# Side-chain swaps in a minibinder against AGL24

AGL24 is a MADS-box transcription factor that helps control flowering in Arabidopsis thaliana. The site addressed here comprised its extended N-terminal segment, the following helix with its basic and hydrophobic side chains, a largely hydrophobic β-strand, and helical stretches beyond it.

Target sequence: MAREKIRIKKIDNITARQVTFSKRRRGIFKKADELSVLCDADVALIIFSATGKLFEFSSSRMRDILGRYSLHASNINKLMDPPSTHLRLENCNLSRLSKEVEDKTKQLRKLRGEDLDGLNLEELQRLEKLLESGLSRVSEKKGECVMSQIFSLEKRGSELVDENKRLRDKLETLERAKLTTLKEALETESVTTNVSSYDSGTPLEDDSDTSLKLGLPSWE

Starting binder, 86 residues: GDDEVEVVVSVNGDPVDLVQDDDGITLSYNGVSMYVDNPDEEEFIFSLLDFLGLIFSKHGSPHLLEAIFYDDDDDDDLYVNIIIIR

The predicted pose of the binder on its target:
Amino acid sequence: MAREKIRIKKIDNITARQVTFSKRRRGIFKKADELSVLCDADVALIIFSATGKLFEFSSSRMRDILGRYSLHASNINKLMDPPSTHLRLENCNLSRLSKEVEDKTKQLRKLRGEDLDGLNLEELQRLEKLLESGLSRVSEKKGECVMSQIFSLEKRGSELVDENKRLRDKLETLERAKLTTLKEALETESVTTNVSSYDSGTPLEDDSDTSLKLGLPSWE
Amino acid sequence: GDDEVEVVVSVNGDPVDLVQDDDGITLSYNGVSMYVDNPDEEEFIFSLLDFLGLIFSKHGSPHLLEAIFYDDDDDDDLYVNIIIIR
């Protein structure tokens, strides 16, 4: 005779003393841990409660303990409908993880400003604080990008000023050379006496690299 | 109402005897016994842990001690598994 039917009182979780229930369950897990040390054995404790919560303890990896357990020829699974233990654990974990995924997805939608109609004032205030913190960090990064662009534009402006000065100095040098050439030509005319027409233009004008068309700033 | 659960407790595959009388439960195995007075679910889990630990200390460190109890009620699922394995 392997199975027994007994009556046990249901755990009542509706009381306002949830801390007491948590402390009691911690006592159970502490006991299981003490047994693993005293017995020099692996201990696993799995509780799926009437409130839909999974509580578990294992002295080593639960999967390893359950793997060794499933290989025992004399384990209780032969006395209950197989494969009950593995399926119940996996179904509980899948249900718990699925609900966590659903809850996280709902939280993400609310961070995007969706599905707000079901939130009370306290929940809206918490969401607002989270979004304000995120906005502050984004604004800080945005300011860094803007300052980088400003520094880039200031550098380009300084480069254009320097190039303008370089071109002005070059032009001044060419004007002095032109005046020197003209003065030498006039001295030569006085020796030969009868040269009356020469080109009064700019014989030494260098047509290189006037960059005025290239001086337009980029505003992007 | 009455919340019946199915319980199996074993030591190396040998069943532990459970007997319920007057709202109390007696666990016994090979000259070791423990009485649990009208337990709720958590009290019963604690009592099972105590009992299995006592058996381990008195019966030569068995390779496997285990307990399963569960309530197969559609609206109120309860499942507990205790495994002590060397």

All structures and all shifts in binding described here came from computation, and none was checked by experiment.

In the starting model, the binder's first strand paired with target E4, I6 and I8, and its last strand ran along target D42 to F48. Its helix lay against target R24, I28 and K31, while its fifth strand met target Y69 and I76. Each mutant was made from, and compared with, the working design, meaning the best one up to that point.

## G1S

G1S left predicted affinity about where it was. The N-terminal glycine had no stable contact, whereas serine hydrogen-bonded to target K10 and D12. Both bonds used the binder's backbone, so the hydroxyl apparently added little, and the swap was dropped.

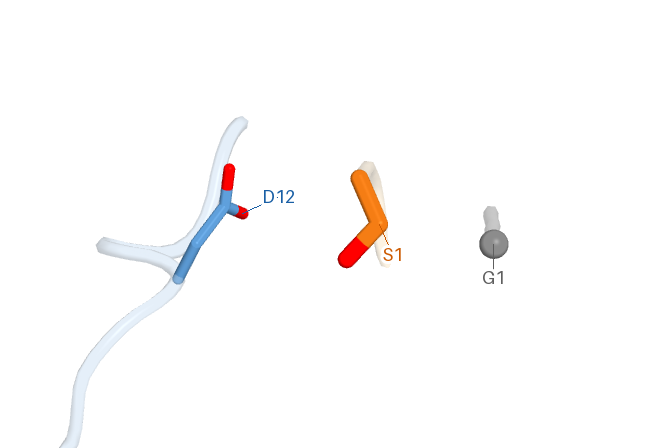
G1S near target D12, with the old binder laid onto the new pose; close-ups show old side chains in gray, new ones in orange and target residues in blue. In every panel, a dashed line is a polar contact in that particular model; the text counts only contacts that most of the models share.

## D3V + F56L

With D3V + F56L, predicted affinity increased slightly. Valine kept the first strand's backbone bond to target I8 and added packing against that residue, as suits a β-branched hydrophobic side chain. In the helix, leucine touched target C39 just as phenylalanine had. Neither swap could be credited alone, and the pair became the working design.

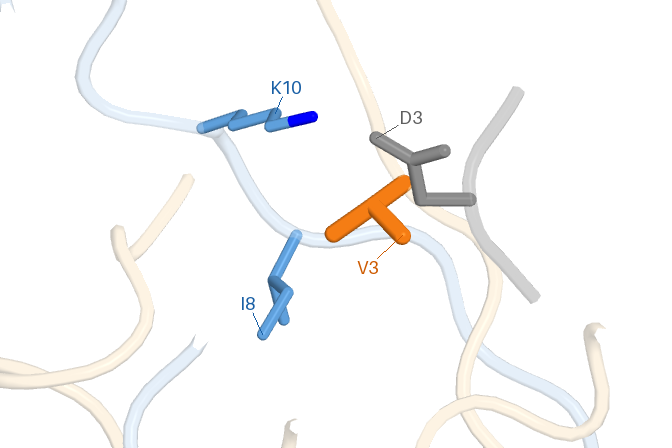
D3V beside target I8 and K10.

## V3E + N81R

V3E + N81R scored level with the working design. Glutamate traded packing on target I8 for a salt bridge to K10. On the last strand, arginine kept the backbone bond to target I46, adding hydrogen bonds to target Y69 and N77 and a salt bridge to D81. These polar contacts may only have repaid the cost of shedding water, and the mutant was set aside.

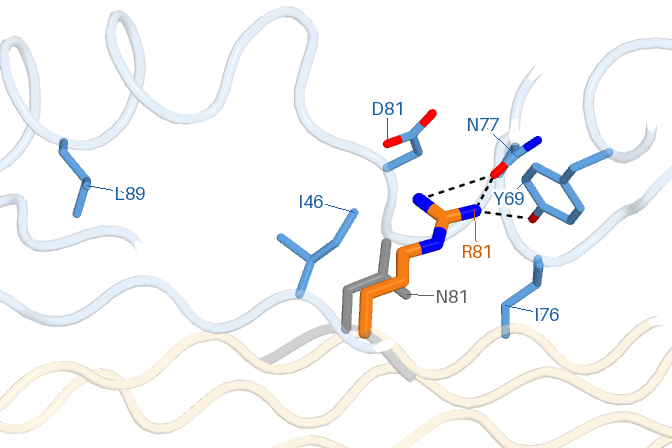
N81R among target I46, Y69, N77 and D81.

## V3E + E6D

V3E + E6D made no appreciable difference to the score and was not kept. This time glutamate lay against target I8 without bridging to K10. The shorter aspartate at binder position 6 moved its salt bridge from target R3 to K5, exchanging one basic partner for another.

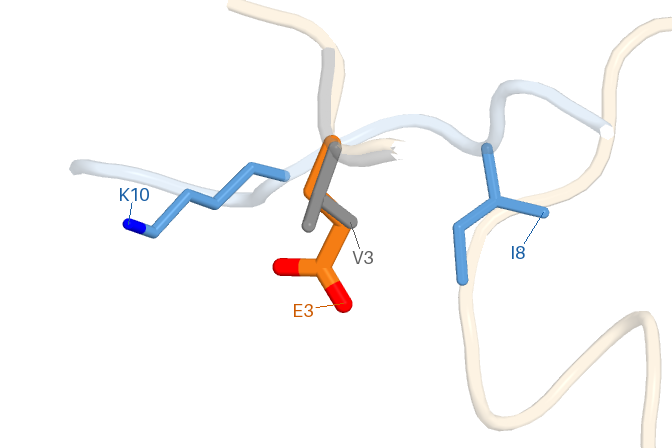
V3E with target I8 and K10.

## V7Y + V80W

The V7Y + V80W mutant was inferior by the score and was discarded. Tyrosine spread over target E4, K5 and I6, but valine's backbone pairing with target E4 was lost. Tryptophan on the last strand retained target I47 and also reached I8. Bulky rings may have disturbed the strand pairing, though either swap could have been responsible.

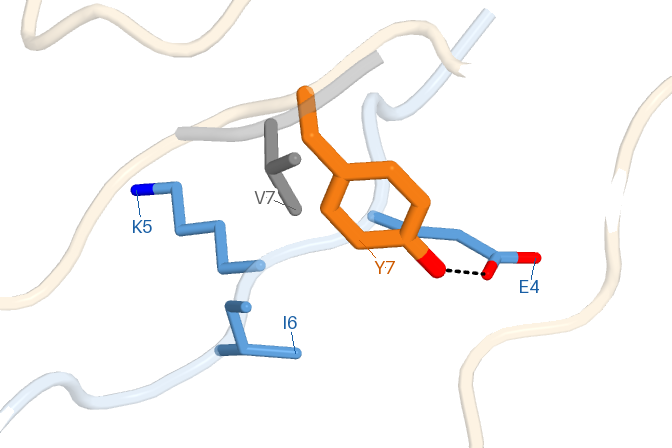
V7Y against target E4, K5 and I6.

## V3E + E42G

With V3E + E42G, predicted affinity increased, and this mutant became the working design. Binder E3 gave up packing on target I8 and formed a salt bridge to K10. In the helix, the old glutamate had pressed against target F21, R24 and I28, which glycine scarcely reached. Meanwhile binder I45 gained target F21, and binder L49 gained target L45. Removing a charged group from a partly hydrophobic patch plausibly let the helix settle better.

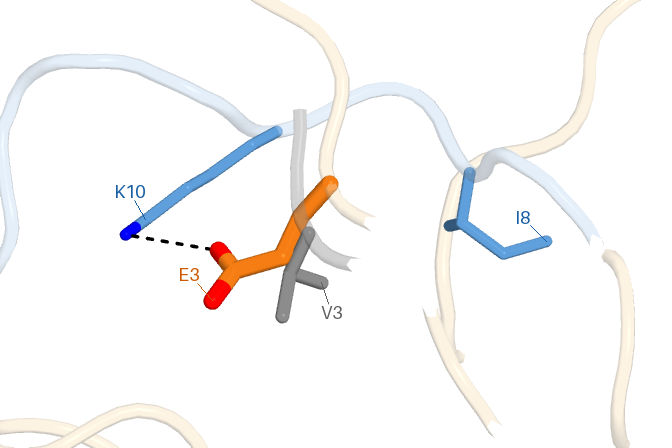
V3E next to target I8 and K10.

## P15F + R86Y

P15F + R86Y decreased predicted affinity sharply and was rejected. The loop residue at binder position 15 switched from target M1 to A2. The terminal tyrosine made a backbone hydrogen bond to target R68, which arginine had only grazed. Farther off, binder V5 lost its packing on target I6. Losing proline's rigidity may have mattered, but the local contacts did not explain so large a drop.

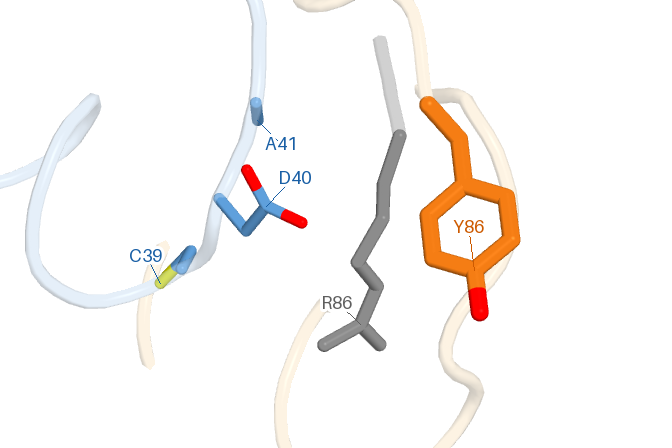
R86Y near target C39, D40 and A41.

## N81F + I83V

With N81F + I83V, the score hardly moved. Both last-strand residues kept their backbone bonds, valine still touched target Y69, and phenylalanine added packing on target I46, Y69, T85 and L89. The binder's helix, however, lost contacts with target F21 and A32, perhaps cancelling the gain. The working design stayed as it was.

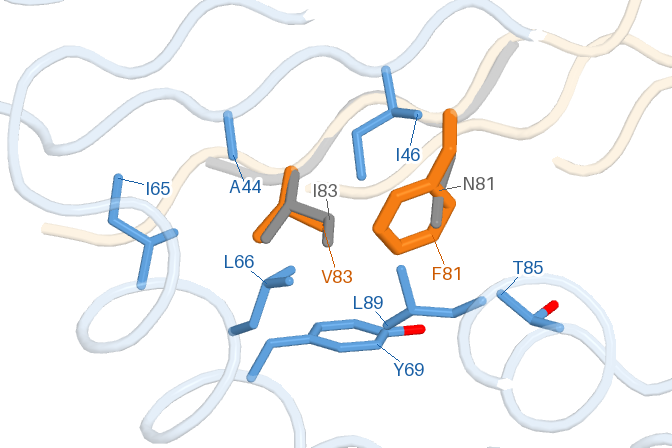
N81F + I83V among target A44, I46, Y69, T85 and L89.

## G1Y + G13Y

G1Y + G13Y was neither superior nor inferior by the score. Binder Y1 kept the backbone bond that glycine now made to target K10, packed on K10 and D12, and hydrogen-bonded to target R17. Binder Y13, at a previously almost unengaged loop position, reached target H72, A73, I76 and L87. The fifth strand lost packing on target H72 and I76, suggesting that contacts had merely been redistributed. Neither swap was kept.

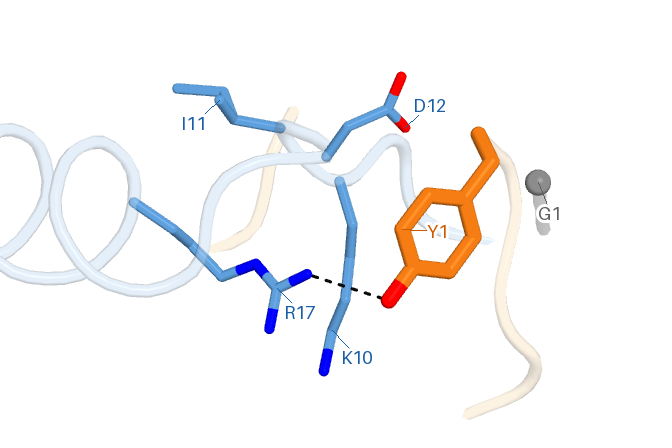
G1Y with target K10, I11, D12 and R17.

## E3V

E3V alone left predicted affinity essentially unchanged, so glutamate stayed. Valine lost the salt bridge to target K10 but kept the packing there and the backbone bond to target I8. Since the two side chains were interchangeable here, the earlier gain from V3E + E42G most likely belonged to E42G.

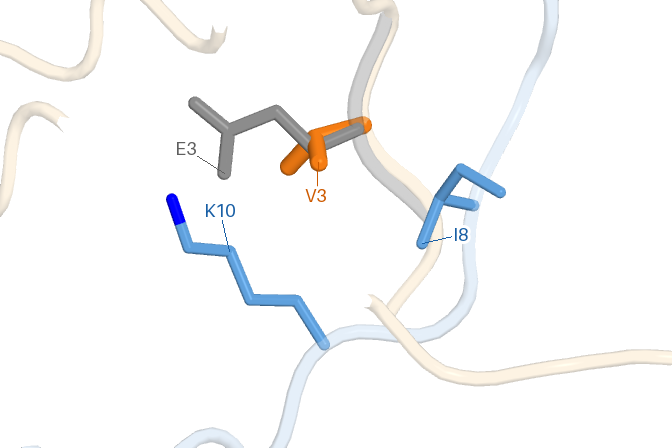
E3V beside target I8 and K10.

## V7R

V7R decreased predicted affinity and was not retained. Arginine preserved valine's backbone bond to target E4 and its packing on I6, even adding a hydrogen bond to the I6 backbone. Along the same strand, however, binder V5 came away from target I6 and binder E3 lost its salt bridge to target K10. As with tyrosine, a large side chain here seemed to unsettle the first strand.

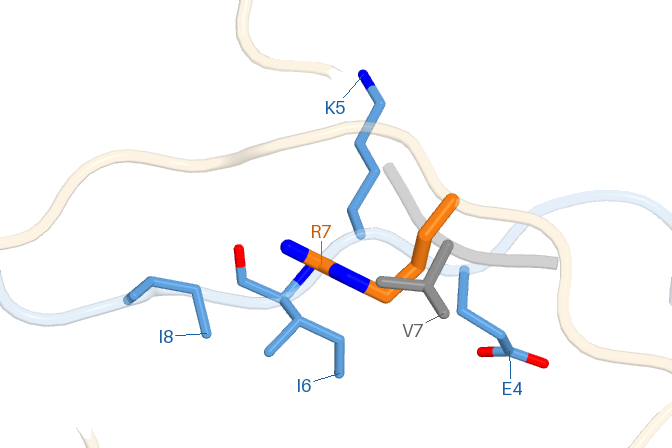
V7R beside target E4, K5, I6 and I8.

## E43Y

The E43Y mutant scored about even with the working design and was not adopted. This helix position still leaned on target R24 but no longer formed a salt bridge with it. An aromatic ring can lie favorably against arginine, which may have compensated.

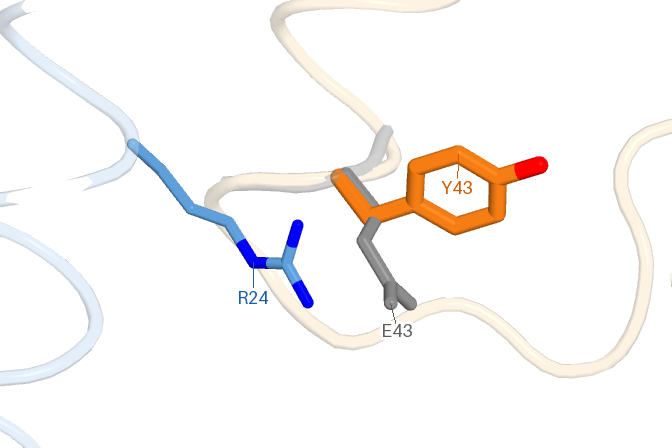
E43Y against target R24.

## F46E + S61E

F46E + S61E brought no real change in predicted affinity. At helix position 46, glutamate lost phenylalanine's contact with target G27, retained I28 and K31, and bridged to target R24, apparently an even trade. Binder loop position 61 had no lasting contact before or after. Both swaps were left behind.

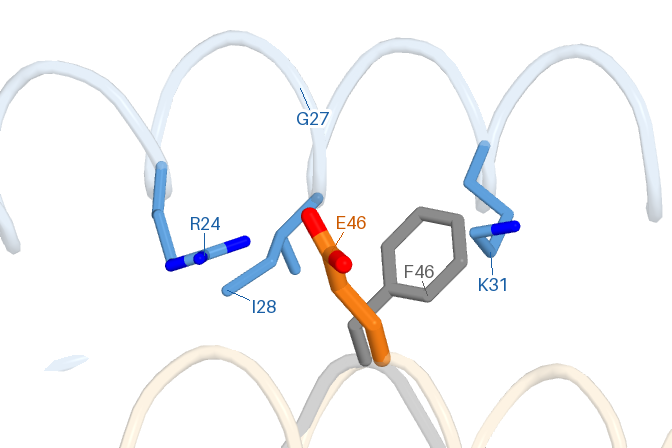
F46E facing target R24, G27, I28 and K31.

## V5D + E66K

V5D + E66K was inferior by the score and was dropped. Aspartate lost valine's packing on target I6 and bridged to target K10, while binder E3 lost both that salt bridge and its backbone bond to target I8. On the fifth strand, lysine gave up all of glutamate's hydrogen bonds and packing with target Y69 and I76. Either disruption could have accounted for the decline.

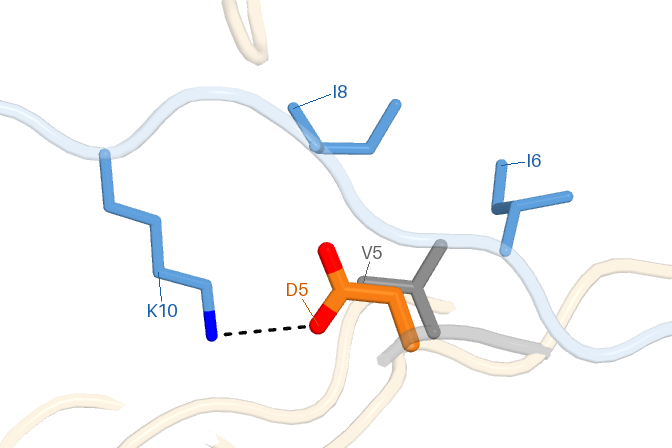
V5D with target I6, I8 and K10.

## S10D + D72Y

After S10D + D72Y, predicted affinity held steady, and neither swap was carried forward. On the first strand, serine had only brushed target I76, whereas aspartate rested against target M1. On the fifth strand, tyrosine remained as marginal as the aspartate before it, skimming target R3 and R88. Both positions appeared peripheral.

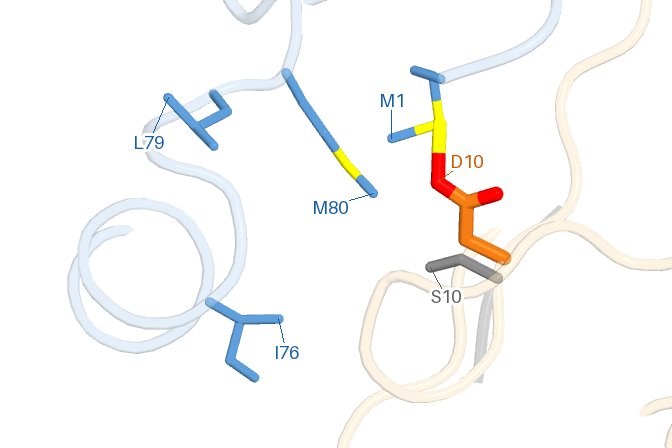
S10D near target M1, I76, L79 and M80.

## H63Q + D75Q

H63Q + D75Q scored much like the working design, which was retained. Binder position 63 hardly reached target H72 with either side chain. At position 75, aspartate's packing on target I14 gave way to glancing contact with I14 and A50. These loop side chains probably contributed little.

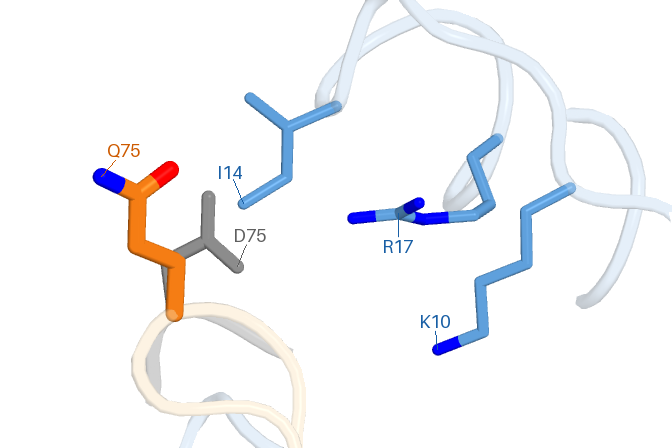
D75Q near target K10, I14 and R17.

## D76Y

D76Y was slightly superior by the score and became the working design. On the last strand, aspartate had lain against target R17 and formed a salt bridge with it. Tyrosine surrendered the bridge but kept the packing and extended it to target Q18 and A50. The ring's broader contact presumably just outweighed the lost charge pair.

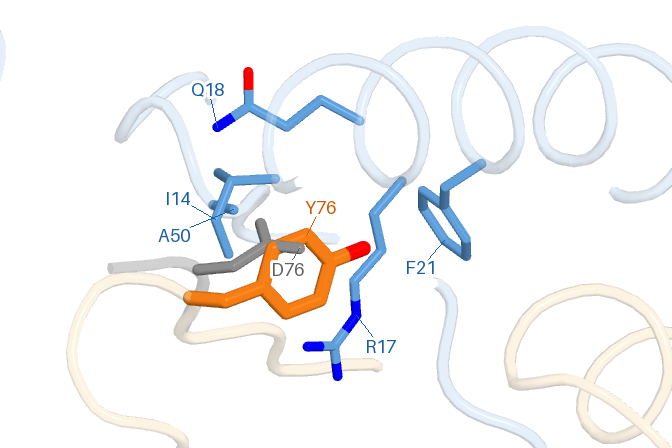
D76Y among target I14, R17, Q18, F21 and A50.

## V5Q + E43L

V5Q + E43L produced a slight decrease in predicted affinity and was set aside. Glutamine added a hydrogen bond to the backbone of target I8 but, like aspartate, lost valine's packing on target I6. Binder E3 again lost its pairing with target I8. In the helix, leucine forfeited the salt bridge and most of the contact with target R24. The two effects could not be separated, although E43Y had suggested that the bridge itself was dispensable.

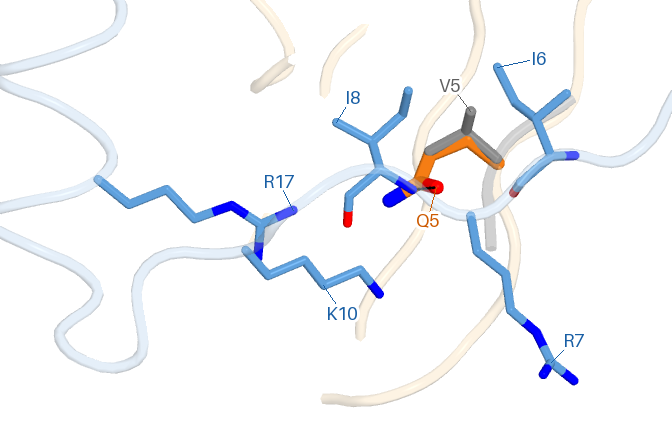
V5Q beside target I6, R7, I8 and K10.

## G1Y

G1Y on its own decreased predicted affinity and was rejected. Glycine's backbone bond to target K10 disappeared, and tyrosine found no stable partner. The binder shifted on the target, with binder E3 and V5 losing their backbone bonds to target I8 and I6. The same swap had been tolerated alongside G13Y and before D76Y, so its effect seemed to depend on the surrounding sequence.

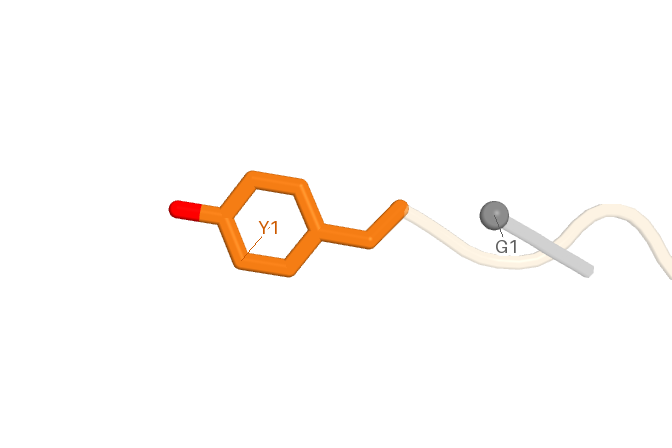
G1Y, with the old binder laid onto the new pose and no target residue near enough to be drawn.

## The final design

The best design was the D76Y mutant, which differed from the start by D3E + E42G + F56L + D76Y. It was far superior to the starting binder by the score, and its interface was modelled with confidence.

Final sequence: GDEEVEVVVSVNGDPVDLVQDDDGITLSYNGVSMYVDNPDEGEFIFSLLDFLGLILSKHGSPHLLEAIFYDDDDDYDLYVNIIIIR

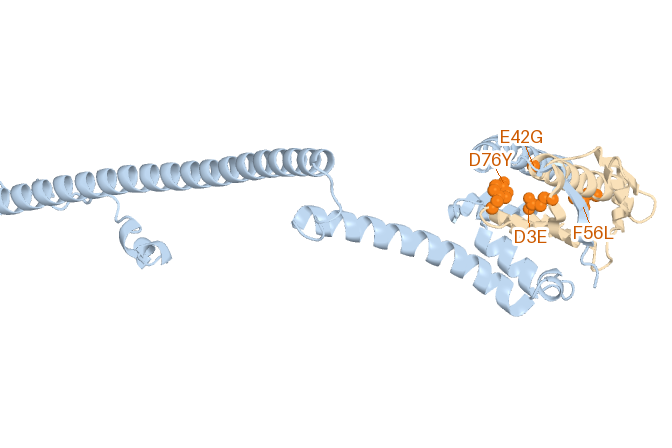
The final complex, with the target in pale blue, the binder in pale orange and the side chains that differ from the start as orange spheres.

## What AGL24 wanted from a binder

The predictions favored two intact strand pairings, with binder positions 1, 3, 5 and 7 along target K10 to E4, and binder positions 77 to 85 along target A50 to D42. Compact valines suited binder positions 5 and 7, next to target I6, while position 3 accepted valine or glutamate.

In the binder's helix, they favored glycine over glutamate at position 42, with hydrophobic I45 and L49 covering target F21, I28 and L45. Tyrosine at binder position 76 gave a small predicted advantage against target R17, Q18 and A50. Binder positions 43, 46 and 81 tolerated quite different chemistry, and extra salt bridges did not reliably help.

The predictions argued against large side chains at binder position 7 and, in the final background, tyrosine at position 1. Polar residues at position 5, lysine in place of E66, tryptophan at position 80 and P15F + R86Y also looked best avoided, though these were seen only in double mutants. Every decrease in predicted affinity came with lost contacts along the binder's first strand, making that pairing the feature most worth protecting.